# Side-chain replacements in a minibinder against 3-oxoacyl-ACP reductase

A lone cysteine sits at the end of a helix in this site on bacterial 3-oxoacyl-ACP reductase, an enzyme of fatty acid synthesis. Beside it runs a target strand with backbone available for pairing, flanked by helical surfaces. Every structure and outcome described here is a computed prediction, and none comes from an experiment.

Target sequence: MGPAGQANYGASKAAIISLTLSTAREMASRNITANALAPGFIPTELTSIVTEPQRKYMLDNTPLARFGTTDEVAAAAAFLCSPDAGYITGQVLSVDGGMSMHM

Starting minibinder, 75 residues: MRRIRARNPAELRREVEELAAEGMDEEVVRVLRRIVRVLERLPPTFRFELIERGGRIAIVMELFASEEEEEEEEE

A model of the two together, with the target as the first chain:
Amino acid sequence: MGPAGQANYGASKAAIISLTLSTAREMASRNITANALAPGFIPTELTSIVTEPQRKYMLDNTPLARFGTTDEVAAAAAFLCSPDAGYITGQVLSVDGGMSMHM
Amino acid sequence: MRRIRARNPAELRREVEELAAEGMDEEVVRVLRRIVRVLERLPPTFRFELIERGGRIAIVMELFASEEEEEEEEE
Repeated sequence: MGPAGQANYGASKAAIISLTLSTAREMASRNITANALAPGFIPTELTSIVTEPQRKYMLDNTPLARFGTTDEVAAAAAFLCSPDAGYITGQVLSVDGGMSMHM
Repeated sequence: MRRIRARNPAELRREVEELAAEGMDEEVVRVLRRIVRVLERLPPTFRFELIERGGRIAIVMELFASEEEEEEEEE
């Protein structure tokens, strides 16, 4: 997917967030929670080839000044799926080291 | 306990239809089918998790790039 695929990613993110909110609202009476995770820069085998300028950009835009780990994202997902998160619904949780700290 | 992990809408549709066949609440199935339909029109940039336990369901959608490989980055 070329340039249209990059625009579709942004639209996909917006669509998934909207879907999360509507699902949470519709299903709340059934005690069903629905949430989304928005990971920041999480290195994987596929991202290990990030260029030095890309790495600097990522770290400069991440307040915690490090990449996250897949374990940290998995832990957040596990929590949101657990009974302990039963009062959390309709939320987008950024697991991104503070990269998207905006209201 | 039922745990569903899906990397694409086709996997999610199969799991949703299995839930329906096992007697999952019809309204829940309807909402899940709607989720599948929406996701089918999007690039595969997500993973989906659903845990069903004792009549309680938690849904988590993870926003990340799928296994679809992009063309080489422009130099």

In the starting design, the binder's third strand pairs with the target strand from Thr33 to Leu37 and reaches the cysteine, Cys81. The binder's second helix covers target Leu19, Thr23 and Met27. Each mutant is made from the incumbent, the best design so far, and compared with it.

## L63F

Predicted affinity for the L63F mutant stays about the same. Binder Leu63, on the third strand, touches target Lys13, Ile16 and Ala38 and makes a backbone hydrogen bond to Leu37. Phenylalanine keeps these and also lies against Tyr9, Leu37 and Val92. There appears to be room for a ring, but the wider contact brings no clear benefit, and leucine stays.

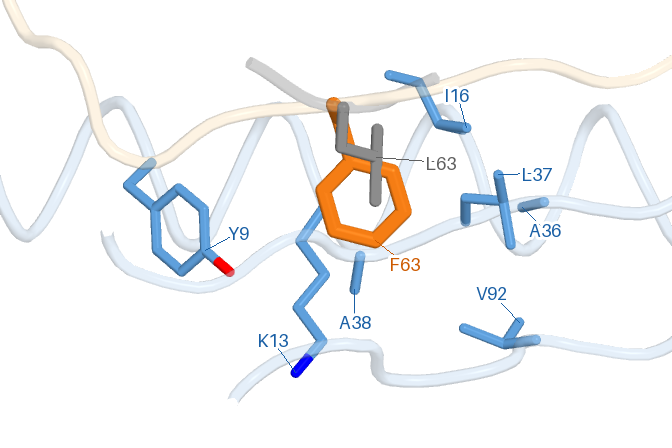
L63F, with the old side chain in gray, the new one in orange, and target residues including Tyr9, Lys13 and Ile16 in blue. Dashes in these pictures mark polar contacts in a single prediction; the discussion ignores those that don't recur across predictions.

## A58P

Per the model, A58P probably lowers affinity for the target. Alanine and proline both touch target Cys81 from this third-strand position, and binder Glu62 gains contact with target Pro39. The contacts do not explain the loss, though proline's restricted backbone and missing amide hydrogen may strain the strand.

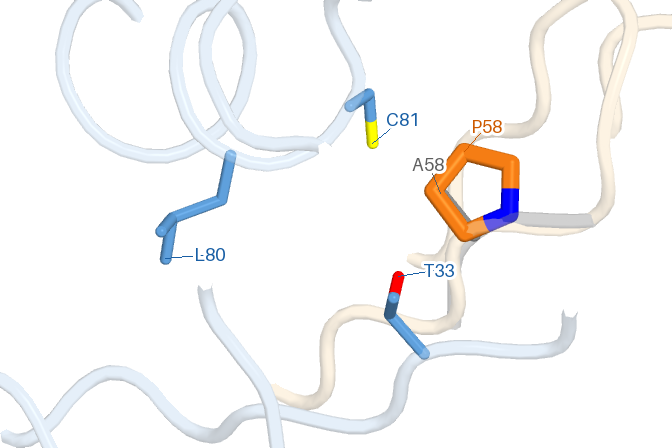
A58P beside target Thr33, Leu80 and Cys81.

## I59L

Against the incumbent, I59L likely loses on predicted binding. Binder Ile59, in the middle of the paired strand, rests against target Ile32 and Ala34 while its backbone bonds to Thr33 and Asn35. Leucine keeps all of this except Ile32, and binder Val60 loses target Cys81. Both side chains are hydrophobic and equal in size, which suggests that shape matters here.

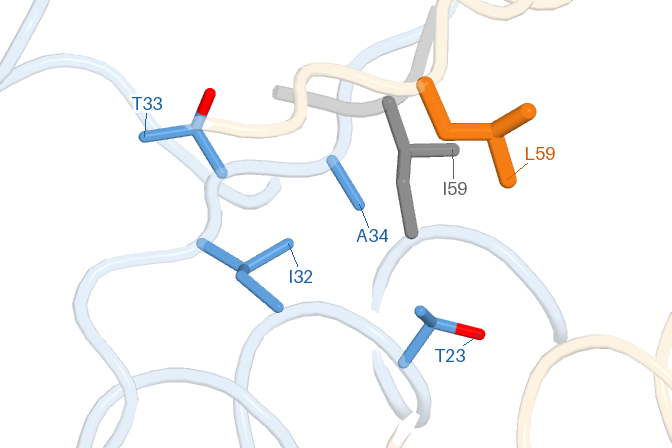
I59L with target Thr23, Ile32 and Ala34.

## I59Q

The predicted call on I59Q is a large reduction in binding. Glutamine preserves the backbone bonds and the contact with target Ala34 but gives up Ile32, as leucine does. The heavier penalty may come from placing a long, flexible side chain with a polar amide among nonpolar neighbors.

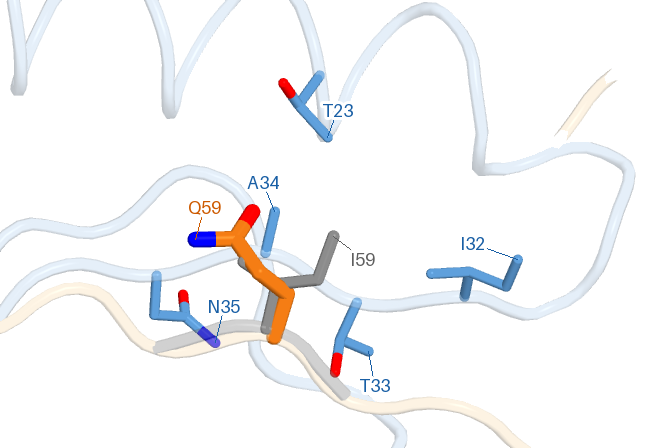
I59Q with target Thr23 and the stretch from Ile32 to Asn35.

## R56E

For R56E, the computed verdict is destabilizing for binding. Binder Arg56, early in the third strand, only grazes target Asn31 and Gly86. Glutamate forms a hydrogen bond to Asn31, but elsewhere binder Leu39 loses target Leu19. That loss, or the charge reversal itself, may outweigh the new bond.

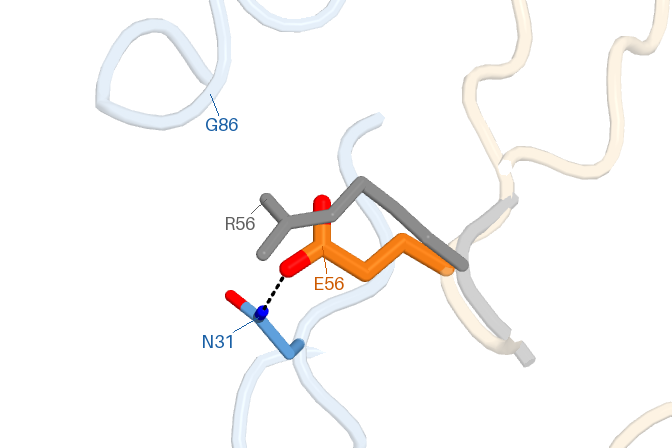
R56E near target Asn31 and Gly86.

## V60T

Predicted affinity is essentially unchanged by V60T. Binder Val60, on the paired strand, meets target Leu37, Leu80 and Cys81, whereas threonine retains only Leu37. Threonine's similar branched shape may be enough to support the strand without the other contacts. The incumbent keeps valine.

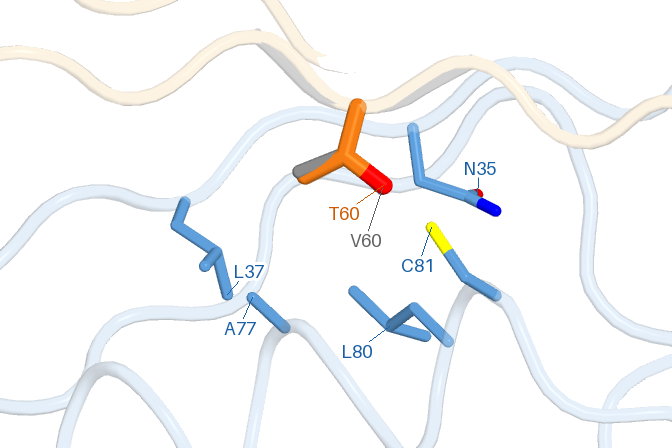
V60T with target Leu37, Leu80 and Cys81.

## I59V

The model suggests that I59V lowers affinity. Valine branches like isoleucine but is a carbon shorter. It holds the backbone pairing and target Ala34 yet loses Ile32, and binder Leu39 parts from target Leu19. Branching alone seems insufficient without isoleucine's reach.

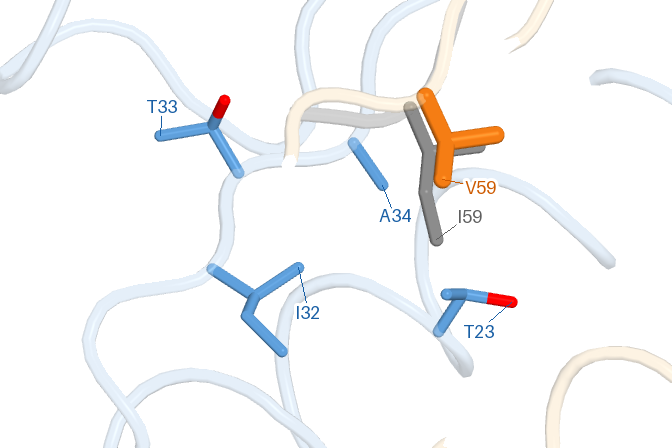
I59V beside target Thr23, Ile32 and Ala34.

## E27L

E27L is expected to lose to the incumbent on binding. Binder Glu27, in the second helix, lies against target Arg30, and leucine does too, while binder Val60 loses target Leu80. Glutamate makes no salt bridge here, but its negative charge may still suit the arginine's surroundings better than a hydrocarbon does.

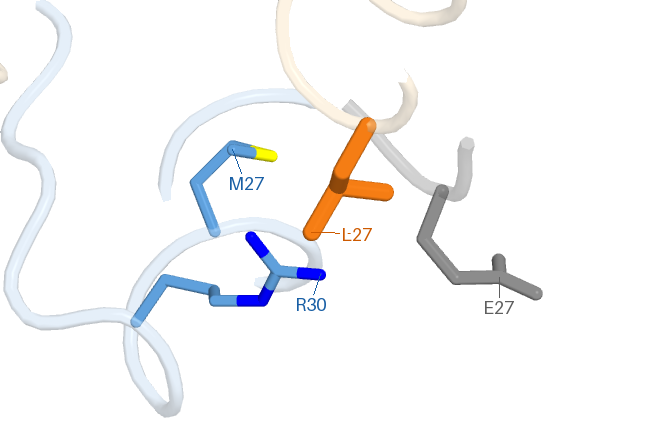
E27L with target Met27 and Arg30.

## I57V

For I57V, the prediction is reduced binding. Binder Ile57, on the third strand, touches target Ile32 and pairs with the backbone of Thr33. Valine keeps both, and binder Ala65 gains target Tyr9. No lost contact accounts for the result, although the smaller side chain may cover Ile32 less fully.

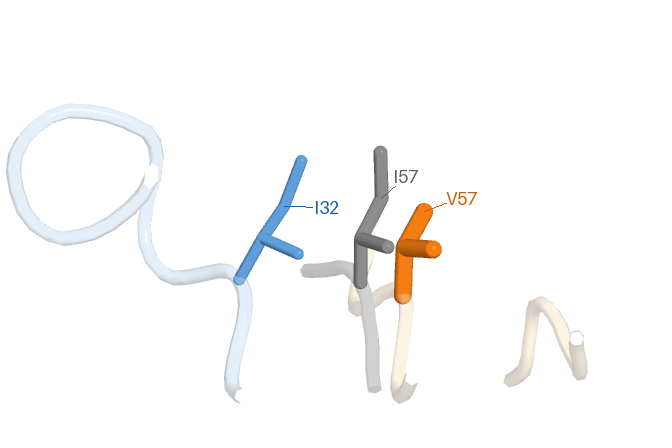
I57V beside target Ile32.

## I35R

I35R is computed to destabilize binding. Binder Ile35, in the second helix, sits against target Leu19. Arginine maintains that contact, adds a hydrogen bond to Ser22 and forms a salt bridge with Glu26. However, the binder shifts on the target, and its Met61 loses target Thr20. Accommodating the long, charged side chain apparently costs more than the polar contacts return.

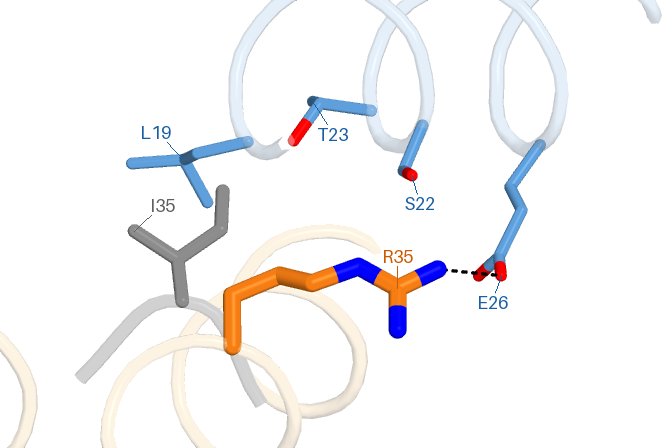
I35R with target Leu19, Ser22 and Glu26.

## T45I

Predicted affinity for the T45I mutant holds roughly level. Binder Thr45, on the second strand, just brushes target Ser12. Isoleucine settles against Tyr9, Ser12 and Ile16, while binder Met61 loses target Thr20. The gain and loss may offset each other, and the replacement is not carried forward.

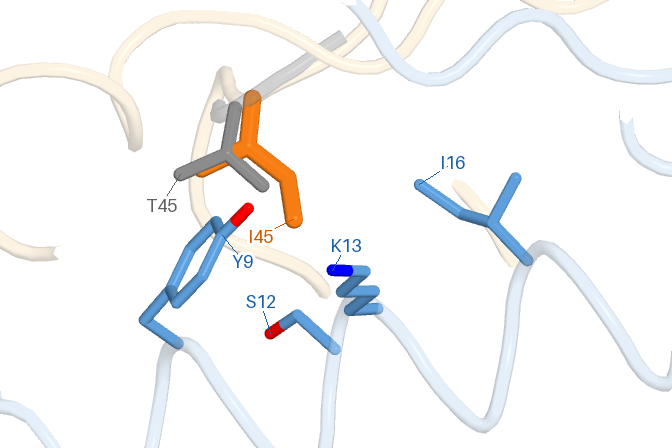
T45I with target Tyr9, Ser12 and Ile16.

## I59P

Per the model, I59P probably lowers affinity sharply. Proline loses the side-chain contacts with target Ile32 and Ala34 and the backbone bond to Thr33, keeping only its bond to Asn35. Binder Ile57 also loses its bond to Thr33, although binder Thr45 gains a hydrogen bond to target Ser12. Proline cannot donate a backbone hydrogen bond, which plausibly opens this end of the strand pairing.

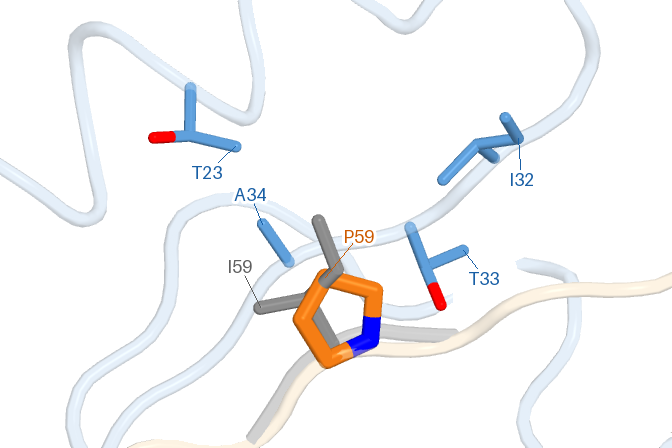
I59P beside target Ile32, Thr33 and Ala34.

## A58G

Against the incumbent, A58G likely ties on predicted binding. Removing the methyl group leaves only glancing contact with target Thr33 and Cys81, while binder Val60 gains target Ala77. Close contact with the cysteine seems dispensable at this position, since glycine is tolerated without it and proline fares worse with it. Alanine stays.

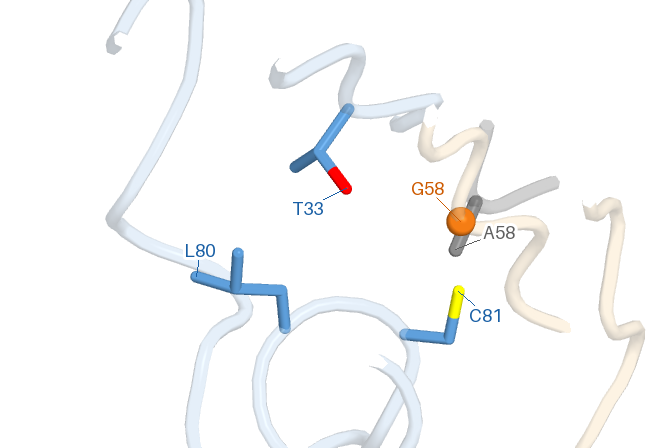
A58G near target Thr33, Leu80 and Cys81.

## I59T

The predicted call on I59T is weaker binding. Threonine preserves the strand pairing and adds a hydrogen bond to the backbone of target Thr33, but loses Ile32 and Ala34. The bond appears to be a poor trade for nonpolar contact. Threonine's strand-friendly branching may explain why it suffers less than glutamine.

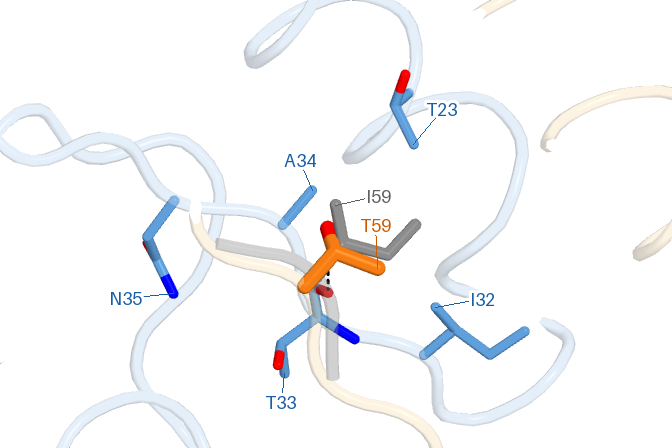
I59T with target Ile32, Thr33, Ala34 and Asn35.

## I57Q

The computed verdict on I57Q is that it destabilizes binding. Glutamine still touches target Ile32, but the backbone bond to Thr33 disappears. Binder Val28 loses target Ile32 and binder Leu39 loses target Leu19, while binder Val31 gains target Glu26. Together with I57V, this suggests that the position needs both bulk and nonpolar character.

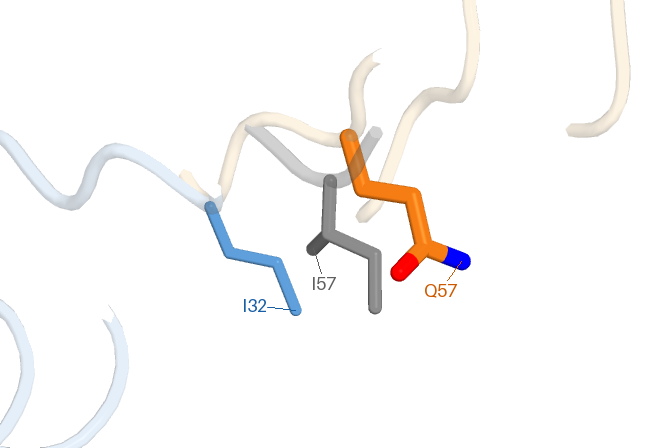
I57Q beside target Ile32.

## D25E

Predicted affinity for the D25E mutant goes up. Binder Asp25, in the loop before the second helix, forms a salt bridge with target Arg30. Glutamate keeps the bridge and also lies against the arginine. Its extra methylene probably allows a closer fit while preserving the charge. This mutant becomes the incumbent.

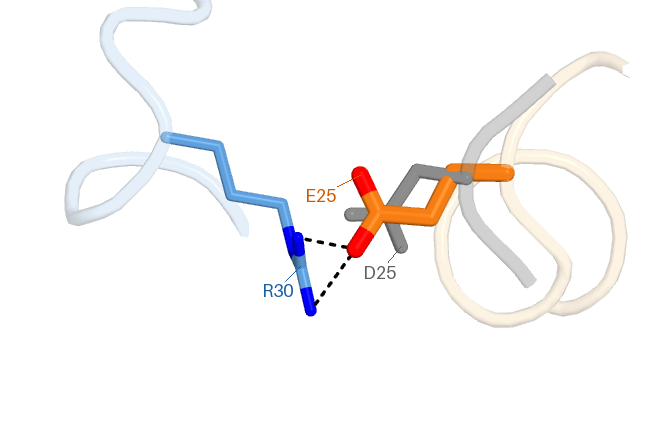
D25E beside target Arg30.

## E72A

The model suggests that E72A lowers affinity relative to the new incumbent. Binder position 72, in the third helix, has no lasting contact with the target as either glutamate or alanine. Elsewhere, binder Val31 loses target Thr23 and binder Glu62 loses target Leu37. The effect seems indirect, and the contacts do not show how it arises.

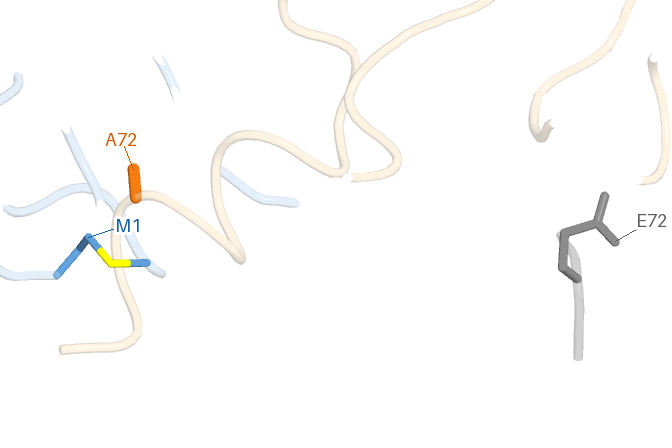
E72A with target Met1, the old binder overlaid on the new pose.

## F64D

F64D is expected to lose to the incumbent on binding by a wide margin. Binder Phe64, at the end of the third strand, rests against target Tyr9 in the incumbent. Aspartate finds no stable partner on the target. A short, charged side chain probably cannot substitute for the ring's broad nonpolar surface, and it is also a poor strand former.

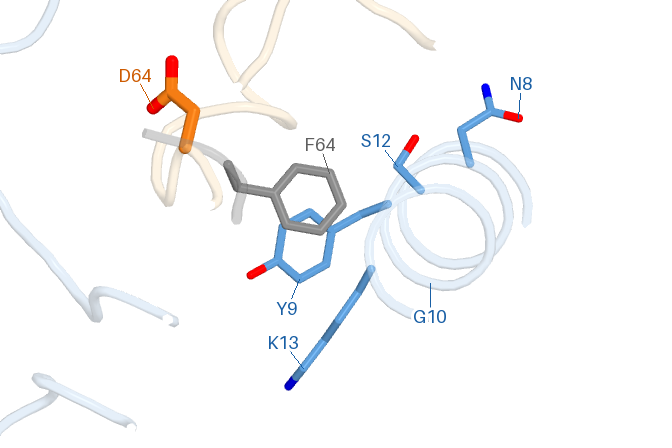
F64D with target Asn8, Tyr9, Ser12 and Lys13.

## P44V

For P44V, the prediction is enhanced binding. Binder Pro44, in the loop before the second strand, makes no persistent target contact, whereas valine meets target Ser12. Binder Leu42 gains target Ile16, binder Leu63 gains target Tyr9, and binder Phe64 gains target Pro39. In exchange, binder Met61 and Leu63 lose target Ile16 and Ala38, respectively. The benefit may come from the new side-chain contact, from a loop freed of proline's constraint, or both. This mutant becomes the incumbent.

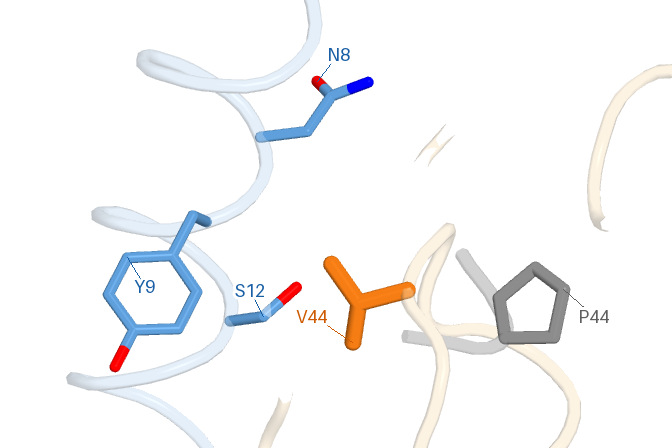
P44V with target Asn8, Tyr9 and Ser12.

## The final design and what the target favors

The best design carries D25E and P44V. It is predicted to bind far better than the starting design, and its interface is modelled with confidence.

Final sequence: MRRIRARNPAELRREVEELAAEGMEEEVVRVLRRIVRVLERLPVTFRFELIERGGRIAIVMELFASEEEEEEEEE

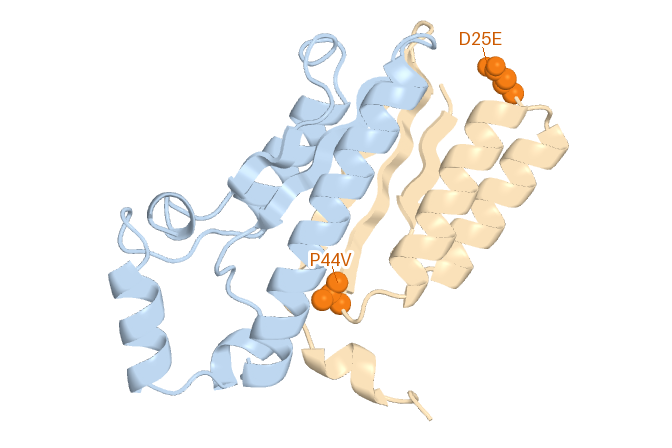
The final complex, with the target in pale blue, the binder in pale orange, and the side chains changed by D25E and P44V as orange spheres.

The predictions favor a binder strand that pairs with the target backbone from Asn31 to Leu37, using binder Ile57, Ile59, Met61 and Leu63. Isoleucine is preferred at both 57 and 59, beside target Ile32. Every replacement tried at 59 loses that contact and fares worse. Other strand positions are more forgiving, with glycine at 58, threonine at 60 and phenylalanine at 63 each about neutral.

Around the strand, the predictions favor glutamate at binder positions 25 and 27 near target Arg30, and a nonpolar helix face, including binder Ile35, over target Leu19. Binder position 56 does better as arginine than as glutamate, and in the final complex it hydrogen bonds to target Thr33 and the backbone of Leu80 and Ser82. Near target Tyr9, Ser12 and Pro39, the preferred binder residues are valine at 44 and phenylalanine at 64.

The changes to avoid, by these predictions, are proline in the paired strand, polar or smaller side chains at 57 and 59, aspartate at 64, and alanine at 72 despite its lack of a steady contact. An added hydrogen bond or salt bridge is not enough to recommend a replacement, since those gained at 35, 56 and 59 all come with lost packing and weaker predicted binding.